A nanobody against a Streptomyces acyl carrier protein

Our target is an acyl carrier protein from Streptomyces, possibly a single domain of it: MSTPAPKFQDRMLQLLAEQLDLDAEELRPEQTFRELGVDSLALVELVVAVENDLDLEFPAELDGVSRESTLGEACSALEALAVPGRTPAGPAGGEARVEG

Our starting binder is this nanobody: QVQLVESGGGSVQAGGSLRLSCAASGNTFNVFAMGWFRQGPGKEREGVASINLLKGSTYYTDSVKGRFTISQDNAKNTIYLQMNSLKPEDTAMYFCAGARRALPGGLKEKHFDYWGRGTQVTVSS

Computed backbone of the complex, before any changes:
């Protein structure tokens, strides 16, 4: 039995490819954001895009997510930090805490 | 602004070798890949070889694998294309190109942002 592990990664890579005007198959998990020319602003834009697309919230500090992260590392870090997103009139972001 | 200057082109008999050089200057701090494209008579320009300047990974079009080698000298902001076992079909104008994104298998013209003027390579039988 396998888990559906790649669904989050597949969607994050699709969103990044759209942001960079690339095809998703042109991205590889071992690439870094730096070598893809993604700066700090673009990285924040990606995180926001993932939140909106998957209806998730991420904590303010994103351990393991920087320009020097690989796409795979960032995907794993974001997946581990994600909580179900905001729904009607509830606690924003949930009680997500990043253990550093 | 990035300037790319090719050199090393010329004429050679089939079976011979040439080494192309491309020196990059200007604001090169965000150039993460460089490569070589070529355009033969009556043909569209095609990717030949590229290199990720940070990781050193290289990519080649199938028709040149085993014969051409791309390499870099980061201290001189220069890449090279060693072309061995040259064939008449390798005759083309060879262009150096630079990119702000290093992509795997990156031989697509649209992914390169900076272009040199080209250097002619002619291979006679």

The site runs from L20 to V38 of the target, with R67 nearby. Its helices and loops mix acidic residues (D23, E25, E26, E30, E35) with arginines (R28, R34) and several leucines. Both chains are numbered sequentially, without an antibody scheme.

Every structure and binding effect here is a prediction model's presumably sensible guess, and nothing has been measured. We compare each nanobody variant with the best design so far, the reference. Initially that is the starting sequence, which cannot be placed on the target with confidence.

We begin with F32G in CDR1, and the predicted effect is negative. An aromatic ring gives way to flexible glycine, but neither design has a reliable pose, so contacts cannot tell us why.

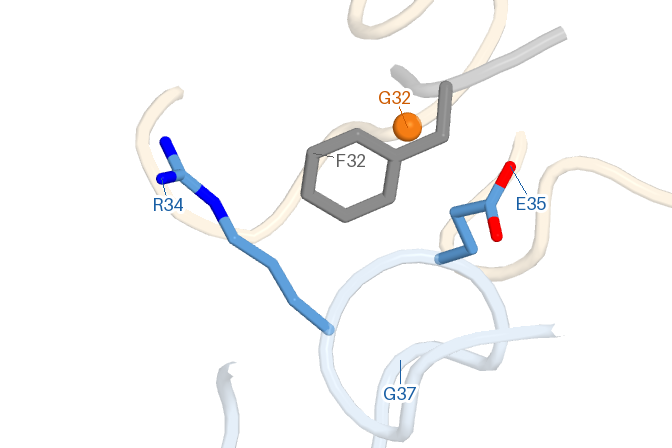
F32G near target R34, E35 and G37, with the old side chain in gray, the new in orange and target residues in blue. The close-ups each come from a single predicted structure, whose polar contacts are dashed; the text counts only contacts that most of the models share.

P104Y, in CDR3, outperforms the reference in silico. A credible pose now appears, with Y104 lying against target E26 and R28 and forming a main-chain hydrogen bond with the E26 backbone. Tyrosine offers a broad ring and frees the backbone from proline's constraints, and either could help. This becomes the reference.

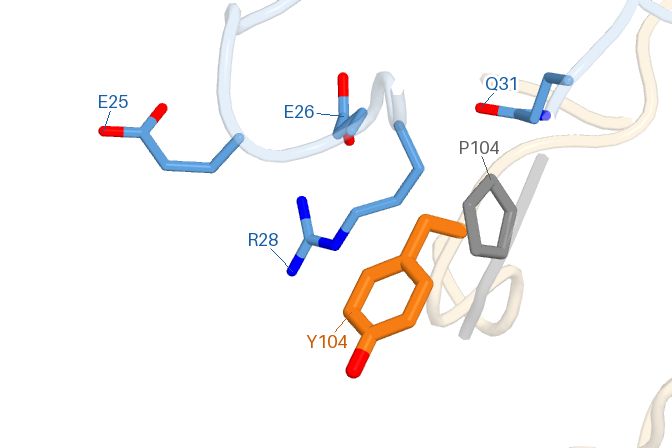
P104Y beside target E25, E26, R28 and Q31.

Next come N52K in CDR2 with R101N and Y104Q in CDR3, and predicted binding is greatly reduced. In the reference, binder N52 hydrogen-bonds to target E35, while binder R101 rests on target L20 and L36 and bonds to the L36 backbone. With both replaced and the tyrosine gone, the pose becomes uncertain, though we cannot blame any single mutation.

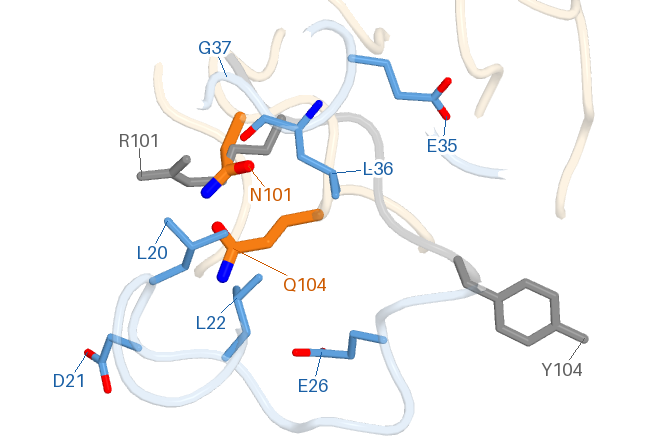
R101N and Y104Q laid onto the reference pose, near target L20, E26 and L36.

With F29D and F32Y in CDR1 and S57D in CDR2, predicted binding is improved. Binder Y32 keeps the phenylalanine's packing against target R34 and E35 and also reaches G37. Binder positions 29 and 57 make no lasting contact before or after. The tyrosine is the visible change at the interface, but its contribution is not isolated. We carry all three forward.

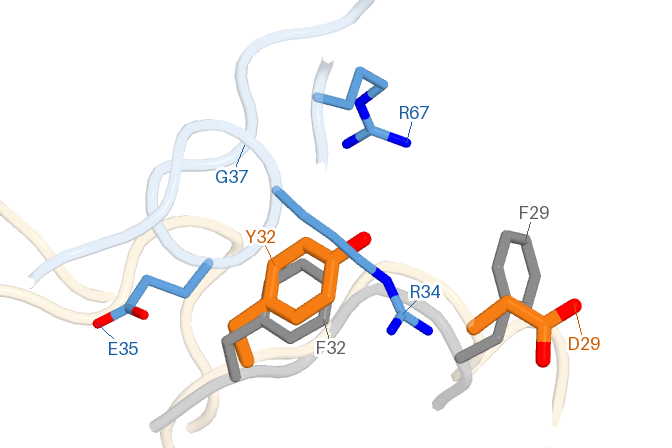
F32Y and F29D, with target R34, E35, G37 and R67.

Combining N52G and L54D in CDR2 with F112Y in CDR3 has a strongly negative predicted effect, and no dependable pose remains. Target E35 had a hydrogen bond from binder N52 and packing from binder L54, whereas F112 had no steady partner. Removing that support and bringing in another acid, without compensation, may be unfavorable.

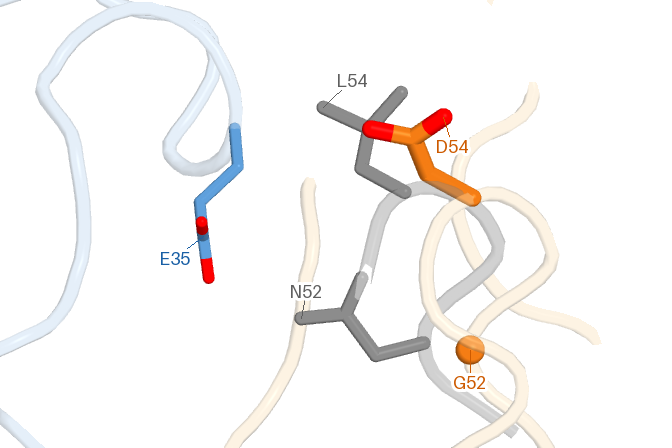
L54D and N52G around target E35.

Y32Q alone underperforms badly in silico. The glutamine still touches target E35 but gives up R34 and G37. A flat ring probably covers this stretch better than a narrow, flexible amide.

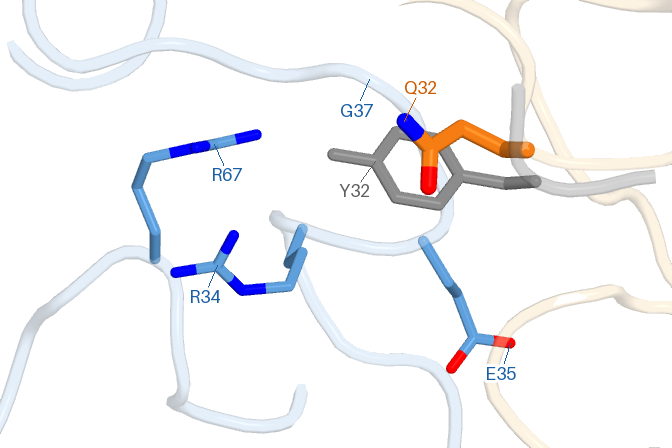
Y32Q facing target R34, E35, G37 and R67.

For L54Q, R100V and Y104I together, predicted binding is sharply reduced, and the nanobody has no clear placement. Previously, binder L54 lay against target E35, R100 in CDR3 only grazed target E35 through G37, and Y104 leaned on target R28. Branched isoleucine may be a poor substitute for the ring, but the other mutations could matter as much.

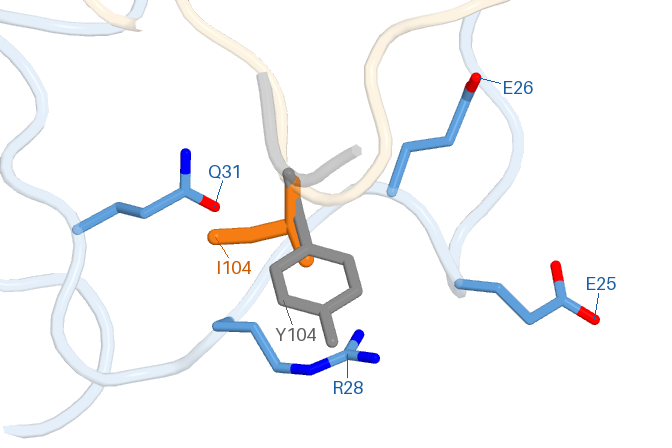
Y104I near target E25, E26, R28 and Q31.

Now take L54D by itself: the predicted effect is negative. The aspartate trades packing on target E35 for a salt bridge with target R34, and binder Y32 loses touch with target G37. In this setting, the new charge pair apparently does not repay the lost packing.

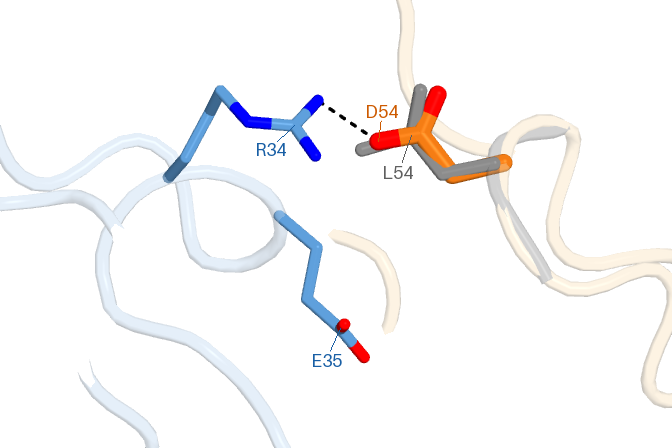
L54D beside target R34 and E35.

The variant with Y32F, K55S and Y104P underperforms in silico. Binder F32 keeps the tyrosine's contacts. In CDR2, however, K55 had packed and formed a salt bridge with target E35 and bonded to the target E30 backbone, and serine does none of this. Binder P104 touches target R28 and Q31 but lacks the backbone bond to E26. The losses at 55 and 104 are the likelier causes.

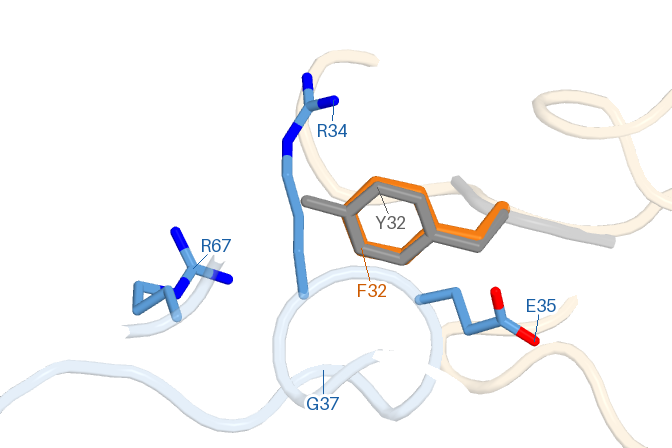
Y32F with target R34, E35, G37 and R67.

With N52G, L54D and K55R, the predicted effect is positive. Binder R55 keeps the salt bridge to target E35 and packs along E30 and Q31, in place of lysine's bond to the E30 backbone. Binder D54 pairs with target R34, although it sits near the like charge of E35. Binder G52 gives up the hydrogen bond to E35, and Y32 lets go of target G37.

Notice that N52G and L54D fared poorly when accompanied by lysine and F112Y. Perhaps arginine's broader charged group makes an acid next door easier to accommodate. All three mutations enter the reference.

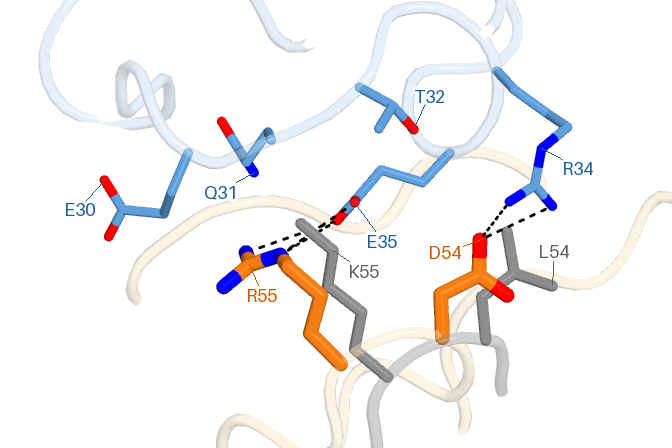
K55R and L54D near target E30, Q31, R34 and E35.

D54W, L103M and Y104T leave predicted binding greatly reduced, with no trustworthy pose. They remove the acid paired with target R34, the CDR3 leucine resting on target L22 and E26, and the ring against target E26 and R28. Any of these losses could contribute.

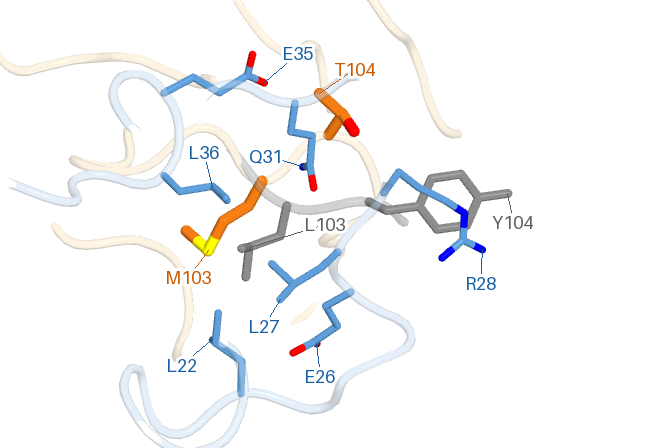
L103M and Y104T superimposed on the reference pose, near target L22, E26 and R28.

With F112Y alone, predicted binding is essentially unchanged. Neither ring holds a contact with the target, and we keep phenylalanine. This variant also differs from the earlier N52G, L54D and F112Y combination only in having arginine rather than lysine at 55. In that background, then, K55R makes a large predicted difference.

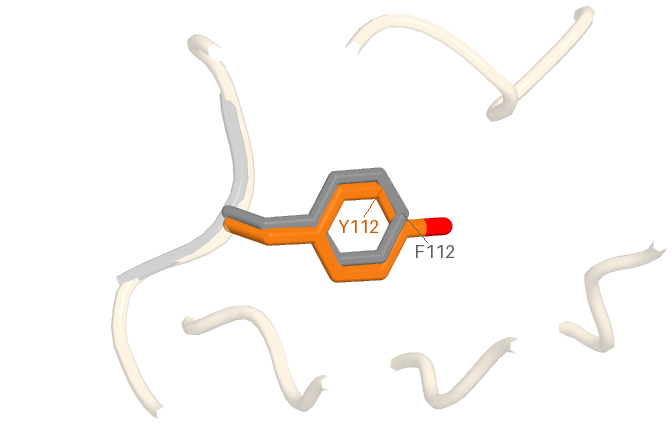
F112Y, with no target residue close enough to be drawn.

Y104R has a strongly negative predicted effect. Arginine retains the backbone bond to target E26 and the packing on E26 and R28, although neighboring binder L103 slips off E26. The contacts hardly explain so large a drop. A positive charge beside target R28, or the loss of a rigid ring, may be responsible.

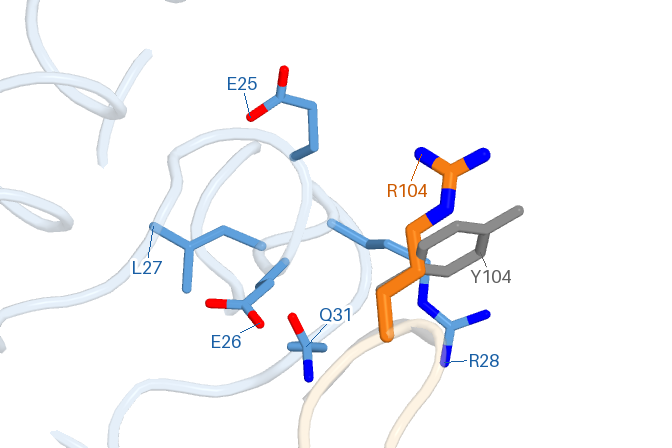
Y104R alongside target E26, R28 and Q31.

Together, D54R, R100E and R101W underperform by a wide margin in silico, and the pose is no longer credible. Judging from the reference, binder R54 would face the positive target R34, and binder E100 would lie near the negative target E35. Tryptophan might also fail to reproduce binder R101's fit on target L20 and L36.

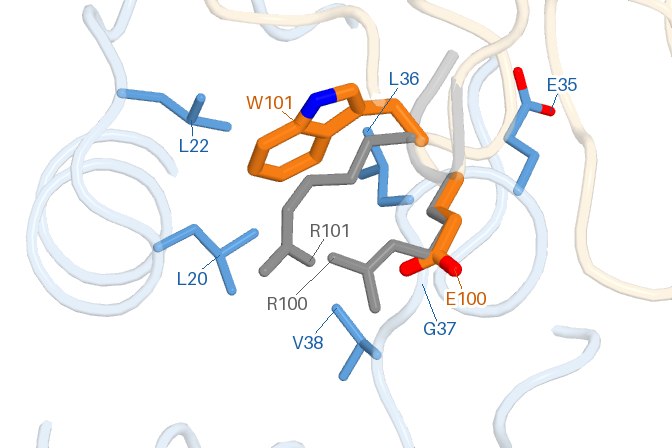
R101W and R100E laid onto the reference pose, near target L20, E35, L36 and G37.

With R101G alone, predicted binding is drastically reduced and confidence in the placement disappears. This isolates position 101. Arginine seems to suit it because its long stem can cover target L20 and L36 while it donates a hydrogen bond to the L36 backbone. Glycine may also loosen the loop.

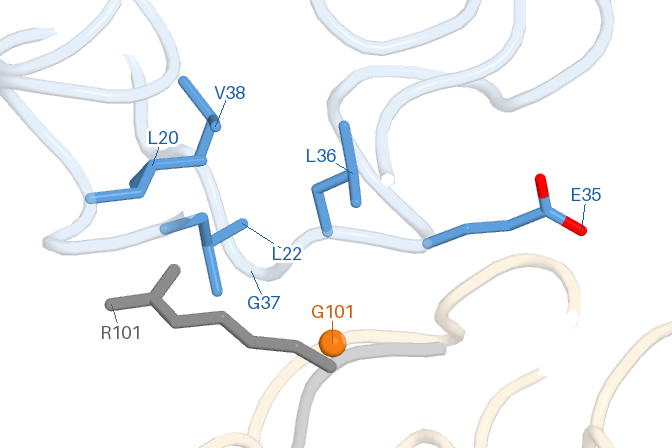
R101G near target L20, L22, L36 and G37.

For Y32F, R55S and Y104P, the predicted effect is strongly negative. Binder F32 adds contact with target G37, but S55 abandons target E30, Q31 and E35. Binder P104 touches target R28 and Q31 while losing its hold on E26. Elsewhere in CDR3, L103 leaves target E26 and K108 loses its salt bridge to target D23. Binder D54 no longer crowds target E35, but that relief seems small beside the losses in both loops.

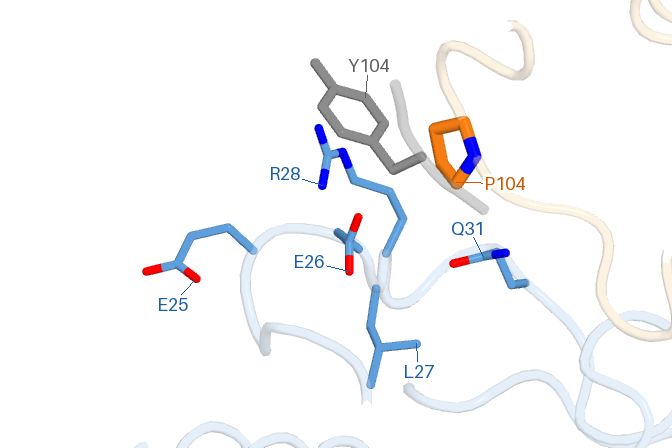
Y104P with target E26, R28 and Q31.

Y32L, D54E and A102G severely underperform in silico, leaving no reliable pose. In the reference, A102 in CDR3 nestles against target E35, and its backbone bonds to target Q31 and the E35 backbone. Glycine could make those bonds in principle, so added flexibility, the missing ring at 32 or the longer acid at 54 may be the trouble.

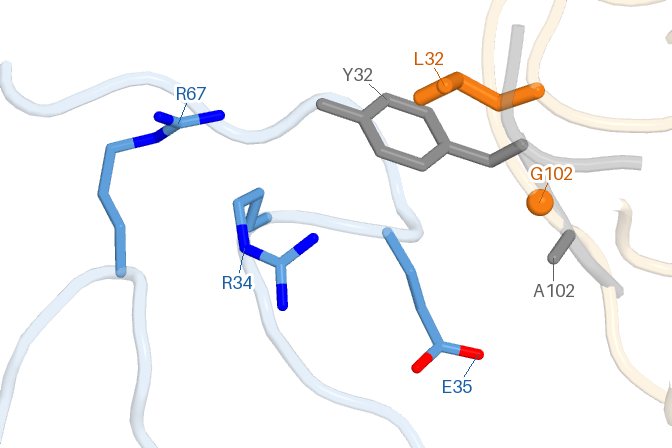
A102G and Y32L near target R34, E35 and R67.

With A102W, predicted binding is reduced. Tryptophan preserves alanine's backbone bonds and its packing on target E35, yet binder L103 loses target E26 and binder K108 loses target D23. The extra bulk appears to shift the rest of the loop without gaining a partner.

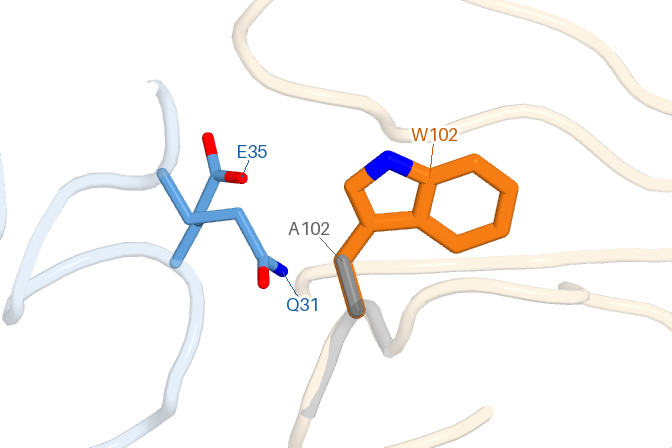
A102W beside target Q31 and E35.

Y32S, R55S and Y104F have a negative predicted effect. Binder S32 loses target R34 but still touches E35 and bonds to its backbone. Binder S55 merely brushes E35, without arginine's salt bridge or packing, while F104 keeps all the tyrosine's contacts. Binder R101 gains a bond to the target G37 backbone, and D54 is no longer close to target E35. These changes may cushion the losses, but we cannot separate them.

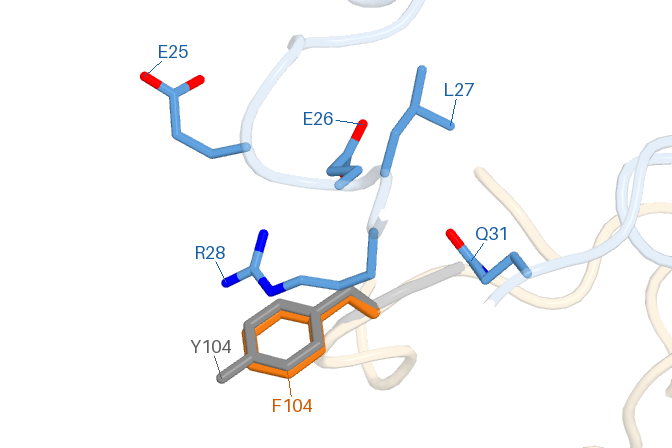
Y104F next to target E26, R28 and Q31.

The best design overall is therefore the reference established by N52G, L54D and K55R, which also carries F29D, F32Y, S57D and P104Y. It far outperforms the start in silico, and its modelled interface is moderately confident.

Here is its sequence: QVQLVESGGGSVQAGGSLRLSCAASGNTDNVYAMGWFRQGPGKEREGVASIGLDRGDTYYTDSVKGRFTISQDNAKNTIYLQMNSLKPEDTAMYFCAGARRALYGGLKEKHFDYWGRGTQVTVSS

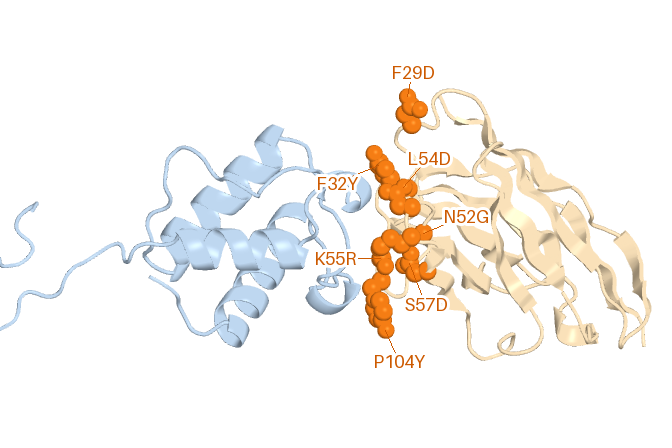
The whole final complex, with the target in pale blue, the binder in pale orange and side chains that differ from the start as orange spheres.

So what does this target want from a binder? The predictions favor a CDR3 that combines backbone hydrogen bonds with close packing. That means arginine at 101 over target L20 and L36, compact alanine at 102 against target Q31 and E35, and an aromatic ring at 104 against target E26 and R28, with tyrosine the best supported. Binder L103 covers target L22 and E26, K108 pairs with target D23 and E26, and H111 hydrogen-bonds to target E26, though none of these three is tested alone.

Around target R34 and E35, the predictions favor a ring at binder position 32 and arginine at 55. Aspartate at 54 appears in an improved design only alongside G52 and R55, and both it and binder D57 remain near the like charge of target E35. The changes to avoid, by these predictions, are stripping the side chain from 101, adding bulk at 102, putting proline or arginine at 104, giving up the ring at 32 and, probably, shortening 55 to serine.